Mutational analysis of a nanobody against a creatinine amidohydrolase from Bacteroidota

The site studied on this creatinine amidohydrolase posed a problem of mixed chemistry. Its largely helical surface placed tryptophan and phenylalanine rings beside acidic, basic and neutral polar side chains, so a binder had to cover nonpolar surface while accommodating groups that ordinarily interact with water. All structures and binding changes reported here were computational predictions, and none was observed experimentally.

The target sequence, which may represent one domain of the protein, was: MKTYLLLFAALLLSAYSFAQQIPARWDELVASDFPAALAKSSKTCILPIGILEKHGPHSPLGTDLIHVREWAAHAVKSEYAVVFPDYFYGQINEARHQPGTFALPSKVIWDLLEATCDEIARNGFDKIVILNGHGGNPEFIQFFMQSLLNKRHSYAVYFYNPHGADKEYTDQYRKMHKSAIEGDQMPAKVKPRRCFTIAQI

The starting nanobody sequence was: QVQLQESGGGLVQAGGSLRLSCAASGSISSNNFTTWYRQAPGKQREWVATMFSDGFAKYASSVEGRFTLSRDNAKNTVYLQMNSLKPEDTAVYYCNLFQRGQFYWGQGTQVTVSS

Predicted complex (target, then binder):
Amino acid sequence: MKTYLLLFAALLLSAYSFAQQIPARWDELVASDFPAALAKSSKTCILPIGILEKHGPHSPLGTDLIHVREWAAHAVKSEYAVVFPDYFYGQINEARHQPGTFALPSKVIWDLLEATCDEIARNGFDKIVILNGHGGNPEFIQFFMQSLLNKRHSYAVYFYNPHGADKEYTDQYRKMHKSAIEGDQMPAKVKPRRCFTIAQI
Amino acid sequence: QVQLQESGGGLVQAGGSLRLSCAASGSISSNNFTTWYRQAPGKQREWVATMFSDGFAKYASSVEGRFTLSRDNAKNTVYLQMNSLKPEDTAVYYCNLFQRGQFYWGQGTQVTVSS
């Protein structure tokens, strides 16, 4: 009798655990939950892109990555999507001379981003939202998305640049990047579906 | 201010070659992107190739293996070597420079590939 009670309690605990909220971060998912996470996200993956760069003497080198992680976490509270783990492989060649800056060659960044998007899609996602955390990325990502228009893919890529989304964020960005303002770029506006409509074109 | 001057267009028979030049003058950033676009009669402007600031080059699938970008930093000039030209390559070719959040355009150079 006690053995059956323990087995019954274990079955109830298993059913109760099954009802728990599925984490949004890809690296926090258990494999058995991945099909459910994919369905709940409507096949949407957020790819937050940061950088390692000097932002001033008192700011972490990973400030852009920290911000974009926070933005992604906030976004998925409103509408569930799977969030790709830390990605700091952005364009920063102009600041290679500064201590702690992590600058990869453009070919490596390009090939890694393309391979990352293809592998996200192979896992069943058909929508990839690039959430930009780094002011040097928009130009690179715009040309990357232009390249996608020349090839057929099983997925769509969307670009969201919070730096250009509103004045308050732009002012916070400028305050945070005070020591680099003279070399910094103004935030770009986010365009639906495709970044490169100005090149039409 | 940046100004772009394209040159090297012309008439060539299919299978031939041309080299286009995009010479930039003015305040050129070491972090820039030079792109070639083309527009054929009755068609939308299409991306051809982009030269990145560190010398990496990316090509449209329609021209990959036939067209090659190169750069002469001393002259602030990007070259588009076009080999194995096809009648479908007939277009006005435009040079574009992107730096510091701004686009600069040349006036274009005509390329005509006859059968």

Residues were numbered sequentially along each chain, without an antibody numbering scheme. In the starting model, N31 in the binder's CDR1 hydrogen bonded to target E94, and binder F33 lay against target E139 and F143. CDR2 covered target S106, K107, W110, F140 and F143, while framework W47 met target Q146 and F98 in CDR3 met target E139. Each round altered the working design, meaning the best design so far, and was judged against it. Mutations were carried forward only where stated.

The first round changed F to V at position 52 and D to N at position 54, both in CDR2, and the predicted consequence for complex formation was a loss. Binder F52 had rested against target S106, W110 and F140, and binder D54 had hydrogen bonded to target S106, including its backbone. The variant could not be placed reliably on the target. Valine removed a ring and asparagine removed a charge, but their effects could not be separated.

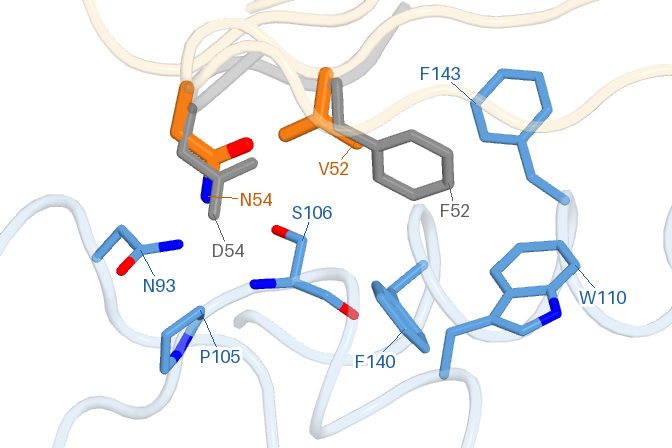
F to V at position 52 and D to N at position 54, laid onto the earlier pose near target S106, W110 and F140, with old side chains gray, new ones orange and target residues blue. Only one of the repeated predictions is pictured each time, with dashes for its possible hydrogen bonds; the discussion ignores those that don't recur across predictions.

In the second round, S to G at position 30 kept predicted binding steady. Neither residue at this CDR1 position made a persistent contact with the target. Although the pose moved, the serine side chain appeared to contribute little.

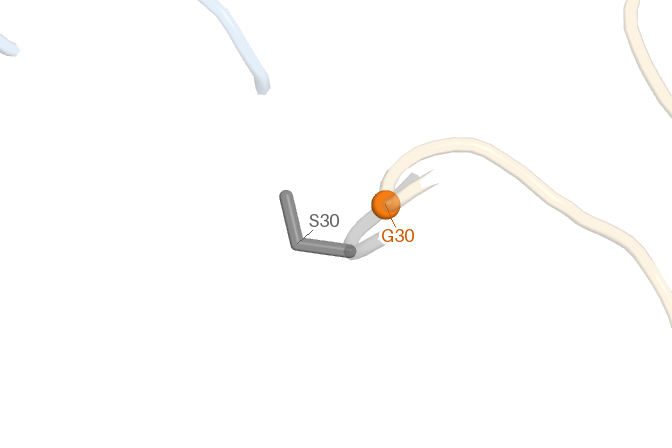
S to G at position 30, with no target residue near enough to be drawn.

The third round combined N to E at position 31 with F to D at position 33, and predicted binding moved downward. These CDR1 residues had supplied the hydrogen bond to target E94 and the packing against target E139 and F143, respectively. No dependable pose emerged for the variant. Each mutation put a carboxylate where a target glutamate had been close, so repulsion was a plausible cause, as was removal of the ring. Neither mutation could be blamed alone.

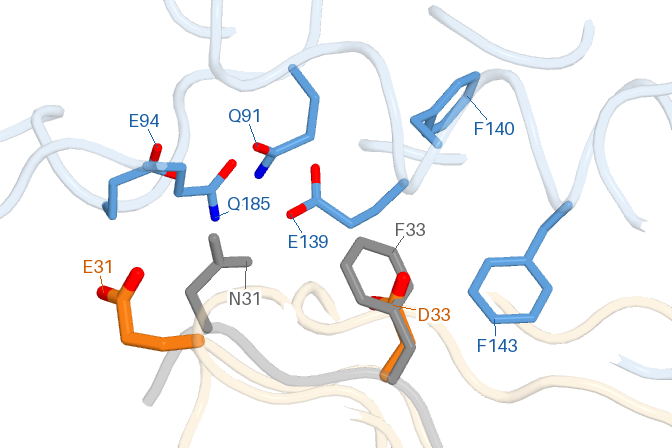
N to E at position 31 and F to D at position 33, laid onto the earlier pose near target E94, E139 and F143.

For F to V at position 56, in the fourth round, the predicted consequence was a large loss of binding. The CDR2 phenylalanine had lain across target S106, K107 and W110, and with valine the model found no convincing arrangement of the complex. A short, branched side chain probably could not span the tryptophan and its neighbors as a broad ring did.

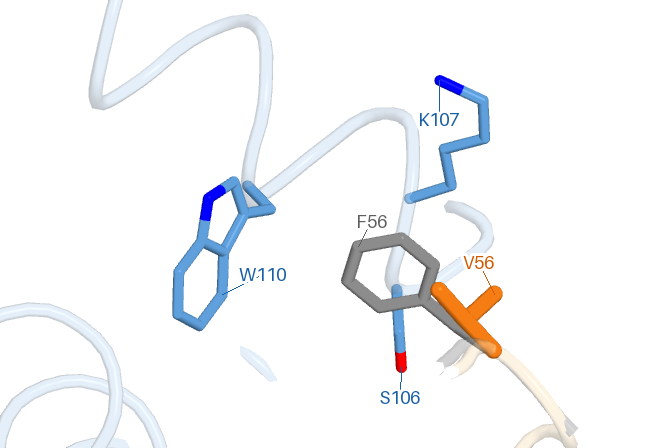
F to V at position 56, laid onto the earlier pose near target S106, K107 and W110.

In the fifth round, D to S at position 54 sharply lowered predicted binding. The aspartate had packed against and hydrogen bonded to target S106, whereas the serine variant had no reliable pose. A carboxylate is well suited to accepting hydrogen bonds from a backbone amide and a hydroxyl, and serine may have lacked both the reach and the charge to replace it. The result with asparagine in the first round was compatible with a need for that charge.

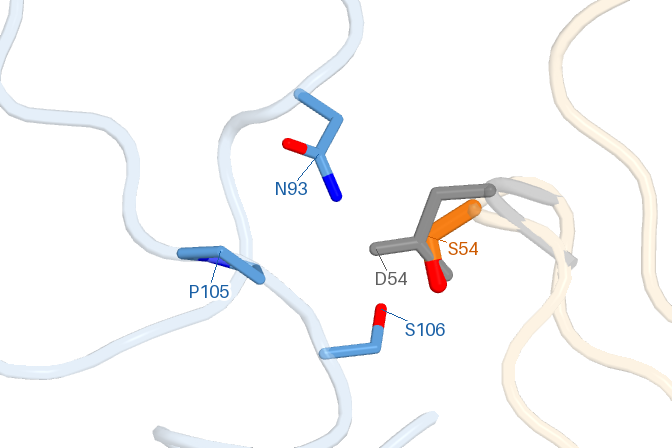
D to S at position 54, laid onto the earlier pose near target N93, P105 and S106.

The sixth round changed T to L at position 50 in CDR2, and predicted binding moved in neither direction. Threonine had touched target F143, and the larger leucine reached target W110 as well. However, the pose shifted and binder D54 no longer packed against target S106. The added nonpolar contact may have been offset by this disturbance.

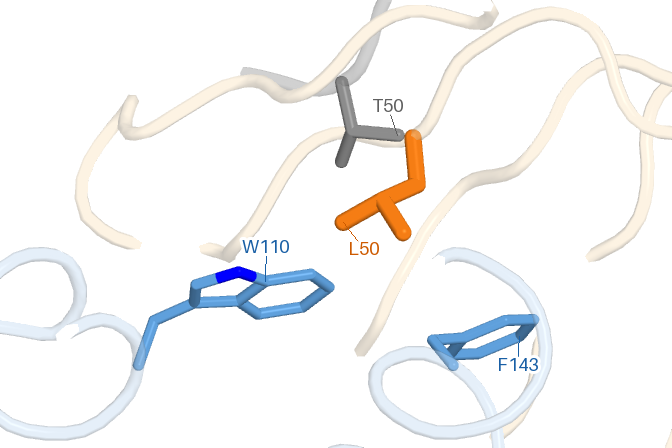
T to L at position 50, beside target W110 and F143.

With T to N at position 50, in the seventh round, the model predicted essentially no difference in binding. Asparagine lay against target F143 as threonine had. Since both a polar amide and a nonpolar leucine were tolerated, this position seemed to place little demand on side chain chemistry.

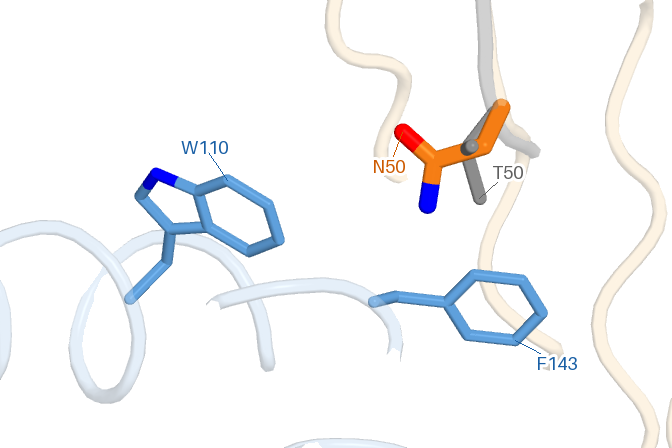
T to N at position 50, with the old binder laid onto the new pose beside target W110 and F143.

The eighth round paired F to H at position 33 with F to E at position 52, which greatly lowered predicted binding. Between them, the two binder rings had covered target S106, W110, E139, F140 and F143. The variant's placement was too uncertain to assign contacts. A more polar ring and a carboxylate were probably costly to bury against this aromatic surface, though the share of each remained unknown.

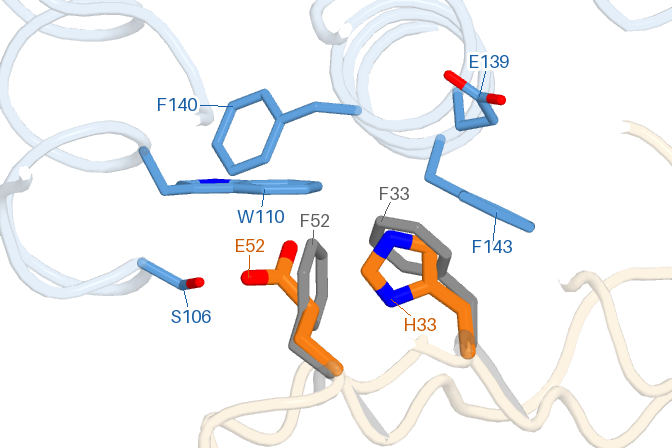
F to H at position 33 and F to E at position 52, laid onto the earlier pose near target W110, E139, F140 and F143.

After F to Y at position 56, in the ninth round, predicted binding stayed about level. Tyrosine retained the contacts with target S106 and K107 but not W110, and the pose shifted. Binder F33 reached target F140 and the backbone of binder R100 hydrogen bonded to target E139, while binder N31 and W47 parted from target E94 and Q146, respectively. Set beside the valine result, this suggested that a large ring mattered more here than any particular contact with the tryptophan.

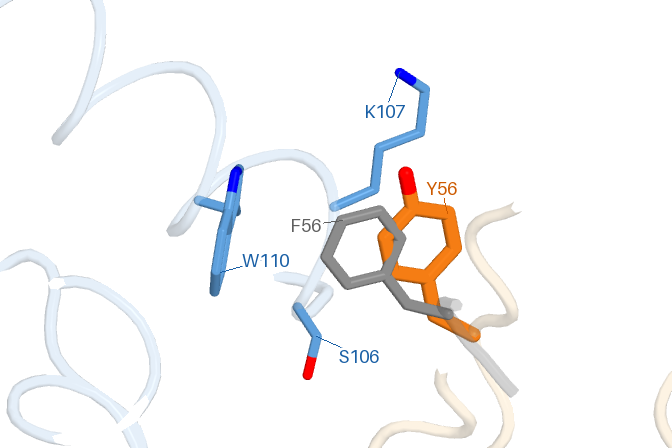
F to Y at position 56, beside target S106, K107 and W110.

The tenth round changed K to F at position 58, with a predicted loss of binding as the consequence. This CDR2 lysine had packed against target W110, and the phenylalanine variant yielded no trustworthy pose. Lysine can lay its flexible chain along a ring while leaving its charge exposed to water, which a rigid aromatic side chain may have been unable to imitate.

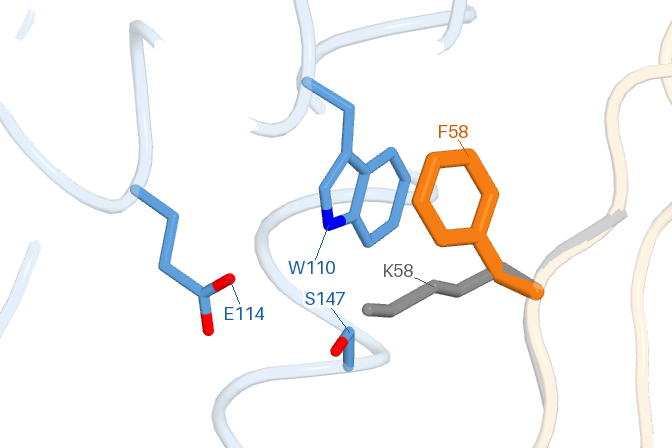
K to F at position 58, laid onto the earlier pose near target W110, E114 and S147.

In the eleventh round, F to Y at position 33 together with F to L at position 98 greatly raised predicted binding. Binder Y33 kept the contacts with target E139 and F143 and added F140, while L98 in CDR3 kept target E139 and added F143. The backbone of binder G101 also formed a hydrogen bond to target E139, although the bond between binder N31 and target E94 disappeared. The pair may have fitted more closely around this helix, but neither mutation was tested alone. Both were carried into the working design.

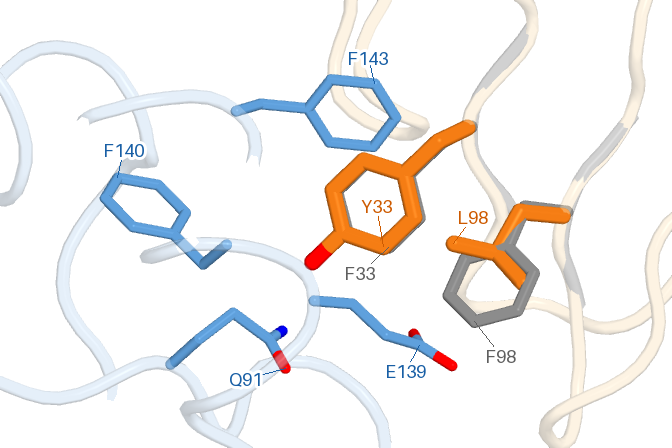
F to Y at position 33 and F to L at position 98, with the old binder laid onto the new pose near target E139, F140 and F143.

The twelfth round changed F to R at position 103 in CDR3, and predicted binding moved upward. In the working design, the phenylalanine had packed against target Q172 and M176. Arginine only grazed those residues, along with target Q142 and F143, so the contacts did not explain the gain. A flexible, charged side chain may simply have suited this edge of the interface. The mutation was retained.

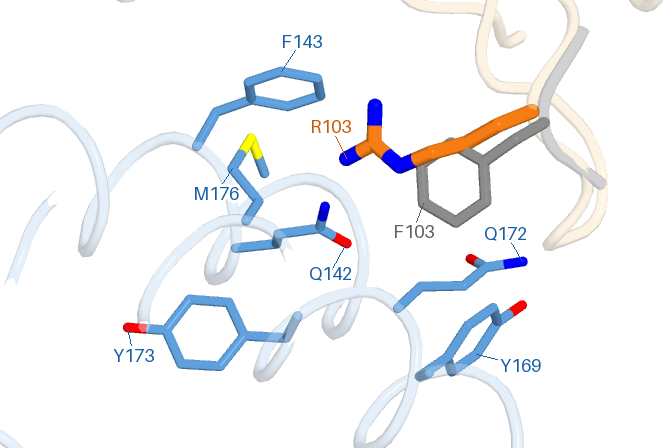
F to R at position 103, near target Q142, F143, Q172 and M176.

For R to N at position 100, in the thirteenth round, no appreciable difference in binding was predicted. The CDR3 arginine had brushed target E139 and Y169, and asparagine brushed only E139. Elsewhere, binder K58 came close to the similarly charged target K151. The positive charge at position 100 appeared dispensable despite the nearby glutamate, and the working design kept its arginine.

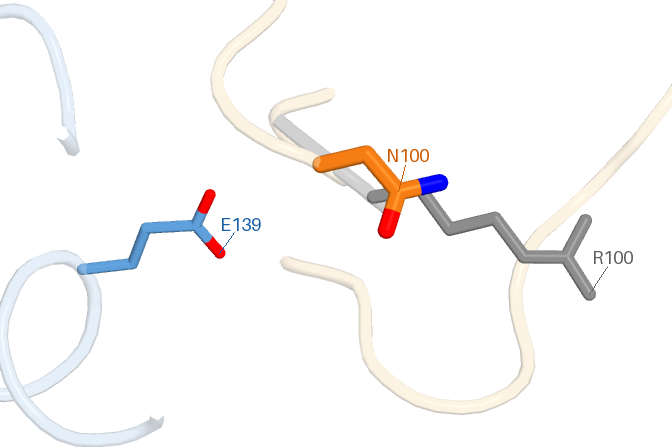
R to N at position 100, beside target E139.

In the fourteenth round, F to A at position 52 raised predicted binding. Alanine gave up the ring's packing against target S106, W110 and F140, leaving only a faint contact with S106. Binder F56 and K58 now reached target F143, which binder L98 left, and binder N31 exchanged its packing on target E94 for a hydrogen bond to target Q91. Removing bulk may have let the rest of CDR2 settle against the aromatic surface. The earlier valine and glutamate variants had each carried a second mutation in a different background, so they had not established a need for this ring. Alanine entered the working design.

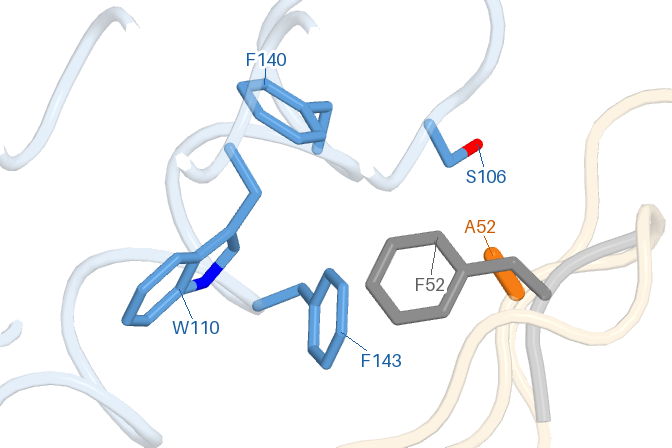
F to A at position 52, near target S106, W110, F140 and F143.

The fifteenth round changed S to T at position 30, and predicted binding showed no clear movement. Both side chains made only glancing contact with target E94. As with glycine, the result suggested a peripheral position, and serine was kept.

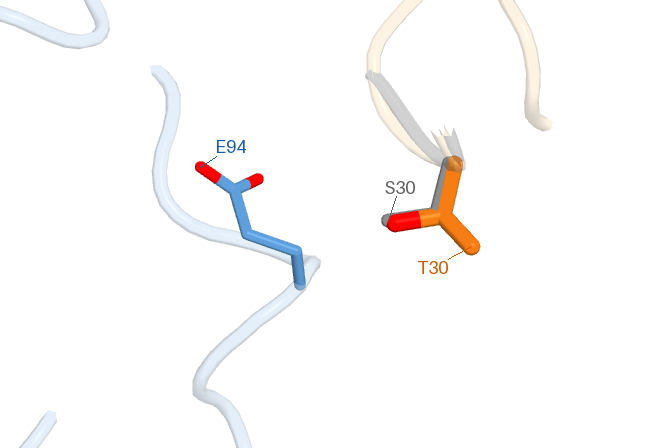
S to T at position 30, with the old binder laid onto the new pose beside target E94.

The best design overall came from the fourteenth round and carried Y33, A52, L98 and R103. It was predicted to bind far better than the starting nanobody, and its interface was modelled with confidence. Its sequence was: QVQLQESGGGLVQAGGSLRLSCAASGSISSNNYTTWYRQAPGKQREWVATMASDGFAKYASSVEGRFTLSRDNAKNTVYLQMNSLKPEDTAVYYCNLLQRGQRYWGQGTQVTVSS

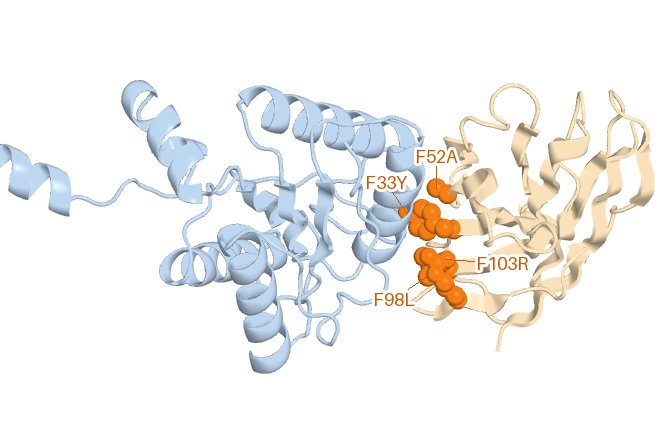
The whole final complex, with the target pale blue, the binder pale orange and side chains that differ from the start shown as orange spheres.

Taken together, the predictions favored a binder that covered target W110, F140 and F143 and secured the surrounding polar groups with hydrogen bonds. In CDR2, they favored aspartate at position 54 against target S106, an aromatic ring at 56, lysine at 58 along target W110 and, in the improved background, a small alanine at 52. They favored Y33 and L98 as a pair around target E139, and arginine at 103, which hydrogen bonded to target Q142 in the final model. That model also relied on bonds from the binder backbone at R100 and G101 to target E139 and at Y59 and S61 to target N150, with binder W47 against target Q146, S147 and N150, and binder N31 bonded to target Q91. Binder positions 30, 50 and 100 tolerated the substitutions tried. The predictions disfavored serine at 54, valine at 56, phenylalanine at 58, and the combinations that placed new acidic side chains beside the target's glutamates or aromatic rings.